# Nanobody variants against a Nudix hydrolase domain-containing protein

The target was a Nudix hydrolase domain-containing protein.

Target sequence: MSKEVRVGVAAVILREGRVLLGERIGSHGANTWATPGGHLELGESIEQCATRETLEETGLTVDSFEKLTFTNDIFAKEGKHYVTLFVVATCLNGEPEVTEPHKCKQWKWFELDELPEPLFLPLTNLLKDSVSLSAFI

Starting nanobody, numbered sequentially rather than by an antibody scheme: QLQLVESGGGLVQAGGSMRLSCAASGTGNLISMGWHRQAPGKQRELVAKIVLIVIDYDDSVKGRFTISRDNTKNTVYLQMNSLKVEDTAVYYCAAKLVDNRSETYWGQGTQVTVSS

This is the structural model for those sequences.
């Protein structure tokens, strides 16, 4: 188990009702689909982190992120624990590139209710938390 | 596992308004709820859906129909204004679960008839 809880930022990027997801490799949650994202670094805002990570990982410039929610994500197998901060923006132009091929295999746009499997844990938790607020609790 | 119960259909004159409701009950976490419609001799088509915070409308209903959700009642609504004869159809509530996104759950449907 990690000695500390880390803060991650996940960028929910929307285009015409679809979300941008990438296939992770080489780290916790390998072979799952996730949004762009990474660690929140000292001194940066949540939105700055999302913009930086999106640019670094996809080449897209997105600077209109708004706060969405957060999840508490325990990767018991890997011994890691994150609080993940989700932010959302619309990106109408540009196509994502695989800029870090050792961390991501591909980027694709998916309909929000036809997402691929398996999903990165924080994204699964986002979906369950968001819809459960109104449905069956 | 999941049951959807529609209400609110009926007969209305062209230019009028109508509100449909769909209550979901059962187990699981909903990823989406929405409305489809099927006119005689046509395929069932999407009218409107809510997926998380994103709302999607068919072009033929934009500006006239409004979908909304009551989070406290697990209920989705379709407000239909400026109704046209071509809106006549059976309207079906549809939903998907987070853990079974390949399966769509359907209500039994409610008839909406728009007279000229």
């Amino acid at each position: 188990m990690s000695k500390e809880v880390r803060v991650g930022v996940a960028a929910v990027i929307l285009r015409e009702g679809r979300v941008l997801l990438g296939e992770r490799i080489g780290s916790h949650g390998a072979n799952t689909w996730a949004t762009p994202g990474g660690h929140l670094e000292l001194g940066e805002s949540i939105e700055q982190c999302a913009t930086r990570e999106t640019l670094e990982e996809t080449g897209l410039t997105v600077d209109s992120f708004e706060k969405l929610t957060f999840t508490n994500d325990i990767f018991a197998k890997e011994g890691k624990h994150y609080v993940t901060l989700f932010v959302v923006a619309t990106c109408l132009n540009g196509e994502p590139e695989v800029t870090e091929p050792h961390k991501c295999k591909q980027w694709k746009w998916f309909e929000l209710d036809e997402l691929p499997e398996p999903l990165f844990l924080p994204l699964t938790n986002l979906l369950k938390d968001s819809v459960s607020l109104s449905a069956f609790i | 596992q999941l049951q959807l119960v529609e209400s609110g259909g009926g007969l209305v004159q062209a230019g009028g308004s109508m509100r449909l409701s769909c209550a979901a009950s059962g187990t699981g976490n909903l990823i989406s709820m929405g409305w489809h419609r099927q006119a005689p001799g046509k395929q069932r088509e999407l009218v409107a859906k809510i997926v998380l915070i994103v709302i999607d409308y068919d072009d033929s209903v934009k500006g006239r129909f409004t979908i909304s959700r009551d989070n406290t009642k697990n209920t989705v609504y379709l407000q239909m204004n400026s109704l046209k004869v071509e809106d006549t159809a059976v309207y079906y509530c549809a939903a998907k679960l987070v853990d079974n996104r390949s399966e769509t759950y359907w209500g039994q449907g409610t008839q909406v008839t728009v007279s000229s």

All structures and effects on binding described here were computed, not measured.

## The CDR loops along target residues 112–128

In round 1, V51F in the binder's CDR2 gave a poorer predicted binder than the starting design. V51 had rested against target L112 and D113, and with phenylalanine there the nanobody could not be placed reliably on the target. The ring may have needed more room than this site offered.

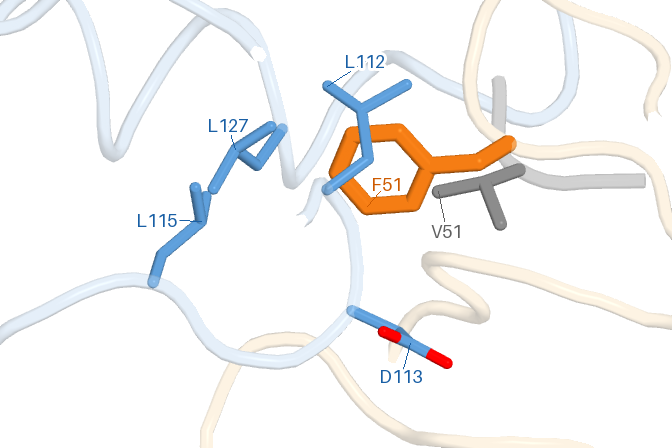
V51F with target L112, D113, L115 and L127, showing the old side chain in gray, the new one in orange and target residues in blue. Dashes in these pictures mark polar contacts in a single prediction; a bond that most other predictions lack is treated as absent in the text.

Round 2 tried R101W in CDR3, which came out behind in the prediction. Binder R101 had formed a salt bridge with target E117 and a hydrogen bond to the backbone of target P116. The variant had no dependable binding geometry. Tryptophan removed the charge, and its broad, rigid ring was perhaps hard to fit where a flexible chain had been.

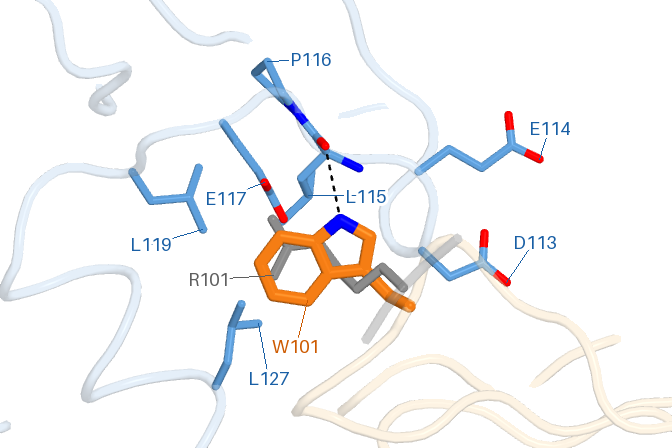
R101W beside target residues D113 through E117.

With N29I in CDR1, round 3 saw predicted affinity fall. Binder N29 had lain against target K128, and no clear arrangement of the complex emerged for isoleucine. A branched, nonpolar side chain may have been a worse neighbor for the lysine than the polar amide.

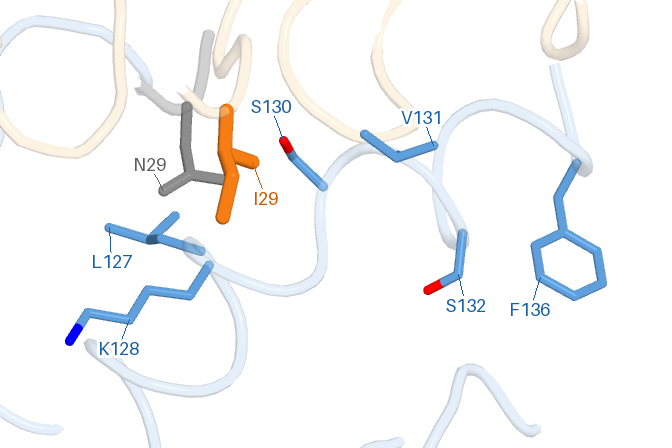
N29I near target L127, K128, S130 and V131.

Round 4 combined G26V+I53M+V98A and was disfavored by the calculation. Binder G26 had made no consistent contact, whereas I53 had touched target L68 and V88, and binder V98 had touched target L127 and K128. Reshaping one nonpolar contact and trimming another could have loosened the fit, but the modelled complex was uncertain and no substitution could be blamed individually.

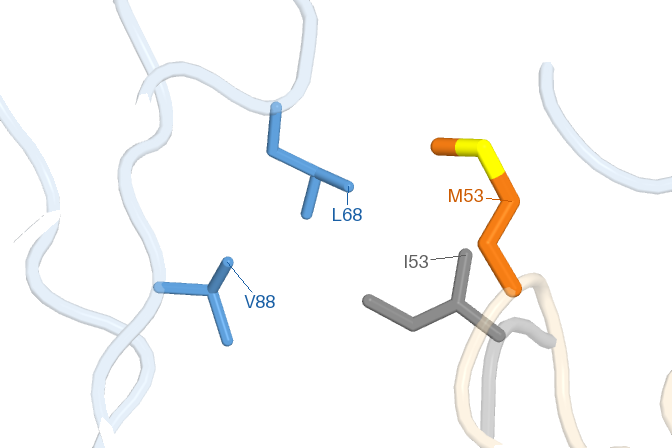
I53M with target L68 and V88.

In round 5, G26I+N29F+V51R underperformed in silico. It altered the binder side chains that had met target K128 (position 29) and target L112 and D113 (position 51), and left no trustworthy model of the new contacts. Arginine could in principle have paired with D113, but any such benefit did not rescue the combination. The starting design remained the current lead.

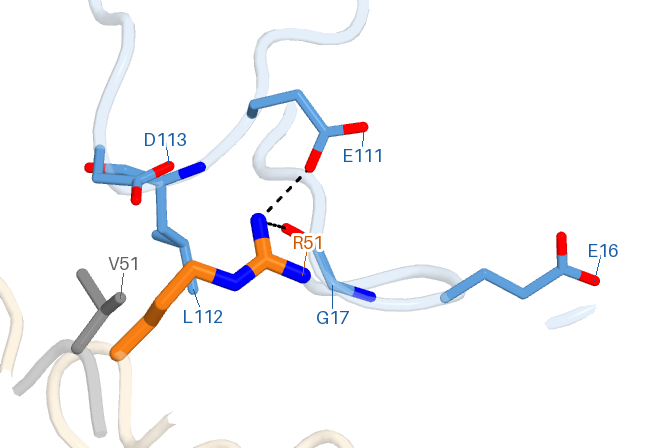
V51R among target E16, G17, E111, L112 and D113.

## CDR2 and CDR3 at the acidic loop and neighboring leucines

Round 6 introduced D56K in CDR2, and predicted affinity rose. Binder D56 had lacked a stable partner, while K56 formed a salt bridge with target E111. Elsewhere, binder N29 gained a hydrogen bond to the backbone of target K128. The target loop carrying E111, D113 and E114 is acidic, so exchanging a negative charge for a long, positive side chain plausibly suited it. This variant became the current lead.

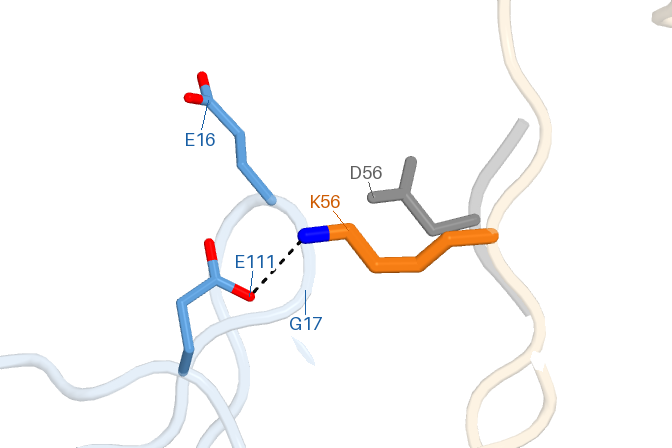
D56K with target E16, G17 and E111.

R101F, in round 7, was a poorer predicted binder than the current lead and was dropped. Phenylalanine could supply neither the arginine's salt bridge to target E117 nor its hydrogen bond to target P116, and the nanobody's position became uncertain. Together with the tryptophan result, this suggested that aromatic rings fitted badly at binder position 101.

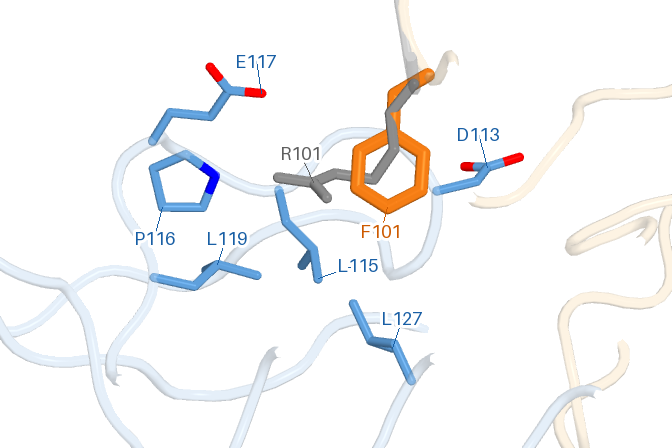
R101F near target D113, L115, P116 and E117.

In round 8, L52F in CDR2 came out far ahead in the prediction. Binder L52 had touched only target L127, whereas F52 reached target L112, L126 and L127. The larger ring probably filled a hydrophobic space between the loop and the helix more completely. Binder I55 also picked up contact with target I137, and binder V98 with target K128. Binder I31 and S32 lost their contacts with target D113, including the serine's hydrogen bond, a cost that was apparently outweighed. F52 joined K56 in the current lead.

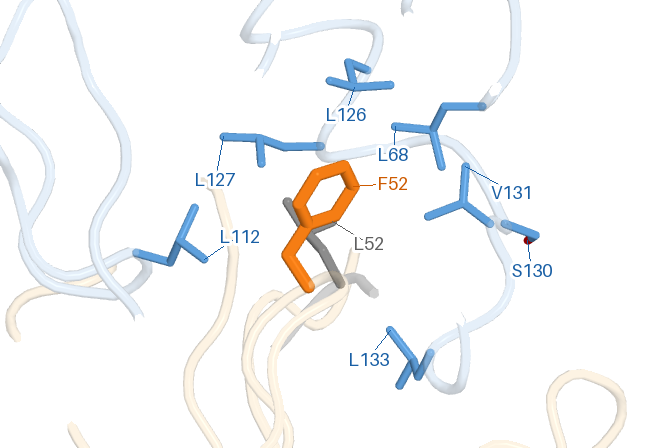
L52F among target L112, L126, L127 and L133.

Round 9 tested I55V, which left predicted affinity essentially unchanged. Binder I55 had sat against target I137, while the shorter valine only grazed target A135. The I137 contact from this position therefore seemed to contribute little. The current lead kept I55.

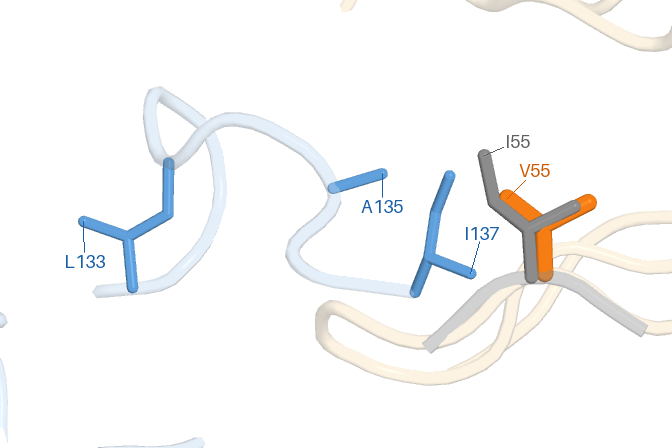
I55V beside target L133, A135 and I137.

The calculation favored R101M in round 10. In the current lead, the arginine had hydrogen-bonded to the backbones of target L115 and P116 and paired with target E117. Methionine gave these up and lay along target D113, E114 and L115, while binder I31 and S32 recovered their contacts with D113, hydrogen bond included. A slim, flexible, nonpolar chain may have followed the loop's surface in a way the aromatic rings could not, without the cost of partly burying a charge. M101 was carried forward.

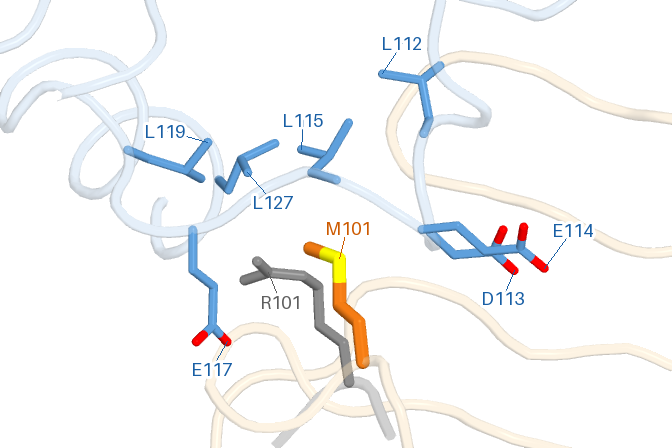
R101M with target D113, E114, L115 and E117.

## The interface rim and the central side chains

Round 11 brought N29E+L30I+S102R, which outperformed the current lead in silico. Binder E29 stayed against target K128 but lost the asparagine's hydrogen bond to its backbone. Binder positions 30 and 102 had no persistent target contact before or after. Glutamate near a lysine and arginine near an acidic loop might have improved the electrostatics, but the contacts did not explain the gain, and no single substitution could take the credit. All three were kept.

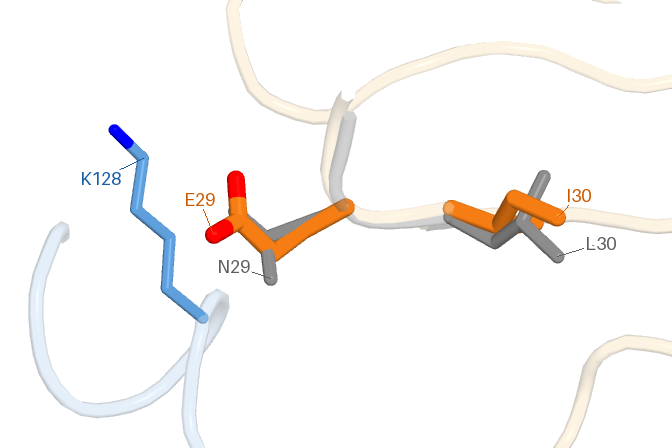
N29E+L30I with target K128.

In round 12, the reversion F52L lowered predicted affinity. Binder F52 had been in contact with target L112, L126, L127 and L133. Leucine held on to L127 and L133 and added target S130, but no longer reached L112 or L126. Binder I53 and V54 gained contact with target L14, and V54 with target G17, while binder I31 lost target L127 and binder V98 lost target K128. The result supported the idea that the ring was needed to span the leucine cluster, and F52 stayed.

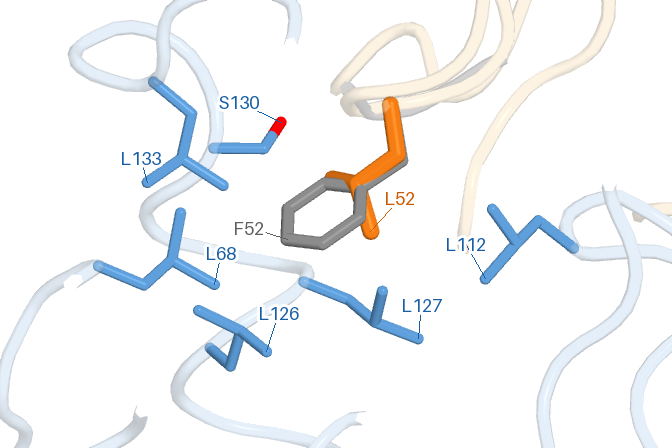
F52L among target L112, L126, L127, S130 and L133.

R102W, in round 13, made a far poorer predicted binder. Neither arginine nor tryptophan at this CDR3 position touched the target consistently, so direct contacts did not account for the large drop. A loss of longer-range attraction to the acidic loop, or a change in the shape of CDR3, was possible. The current lead retained R102.

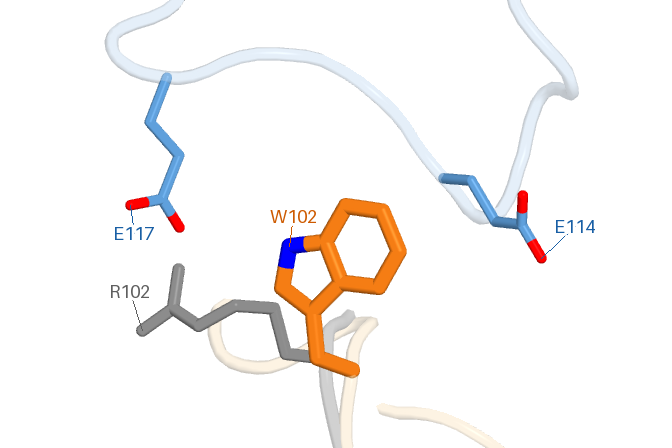
R102W with target E114 and E117.

Round 14 tried the reversion M101R, which fell behind in the prediction. In place of methionine's fit along target D113, E114 and L115, arginine hydrogen-bonded to the backbones of target L115 and P116 and leaned on L115 and L119. Its earlier salt bridge to target E117 did not return, and binder K96 lost its own to target E114. The added hydrogen bonds apparently did not make up for these losses, and M101 was kept.

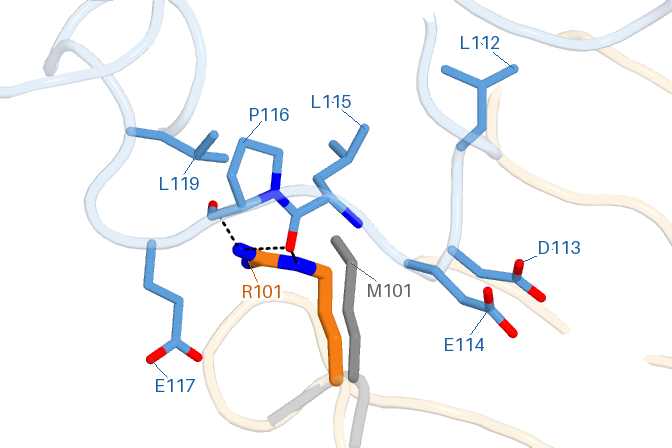
M101R near target D113, E114, L115, P116 and L119.

In round 15, E29A+V51T+D99L was disfavored by the calculation. Binder A29 still met target K128, and binder T51 still met target L112 and D113. However, the salt bridge from binder D99 to K128 disappeared, with leucine only brushing target T124 and K128. Binder K56 came close to the like-charged target R18, and binder I53 lost target L133, although binder V54 gained target L14 and G17. The missing salt bridge was a plausible cause, but its effect could not be separated from the other changes.

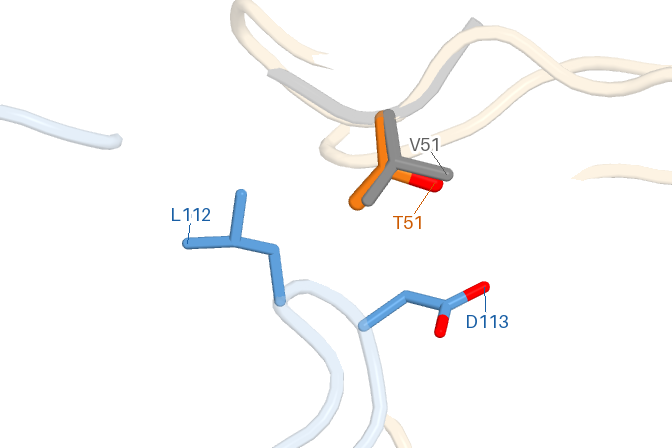
V51T with target L112 and D113.

## The whole interface

The best design overall was the lead from round 11, carrying N29E+L30I+L52F+D56K+R101M+S102R. It was a far better predicted binder than the starting nanobody, and its interface was modelled with confidence.

Final sequence: QLQLVESGGGLVQAGGSMRLSCAASGTGEIISMGWHRQAPGKQRELVAKIVFIVIKYDDSVKGRFTISRDNTKNTVYLQMNSLKVEDTAVYYCAAKLVDNMRETYWGQGTQVTVSS

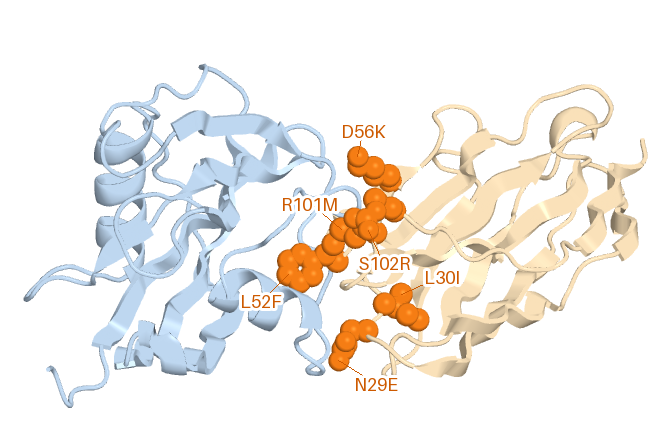
The final complex, with the target in pale blue, the binder in pale orange and side chains that differ from the start as orange spheres.

The predictions favored a hydrophobic center built on CDR2. The clearest preference was for phenylalanine over leucine at binder position 52, against target L112, L126, L127 and L133. Aliphatic binder residues I31, V51, I53, V54 and V98 surrounded it, and I53 also formed a main-chain hydrogen bond with target F136. Binder position 55 accepted isoleucine or valine.

Around that center, the favored designs matched the target's charges. Binder K49, K56 and K96 paired with target D113, E111 and E114 respectively, binder S32 hydrogen-bonded to target D113, and binder D99 paired with target K128. Of these, only K56 was tested on its own. At binder position 101, flexible, nonpolar methionine was preferred to arginine, while E29, I30 and R102 were favored as a set.

In the binder, the predictions argued against aromatic rings at positions 51 and 101, isoleucine at 29, aspartate at 56 and especially tryptophan at 102. Combinations that shortened V98 or removed the charge of D99 were also disfavored, which made keeping both the more cautious choice.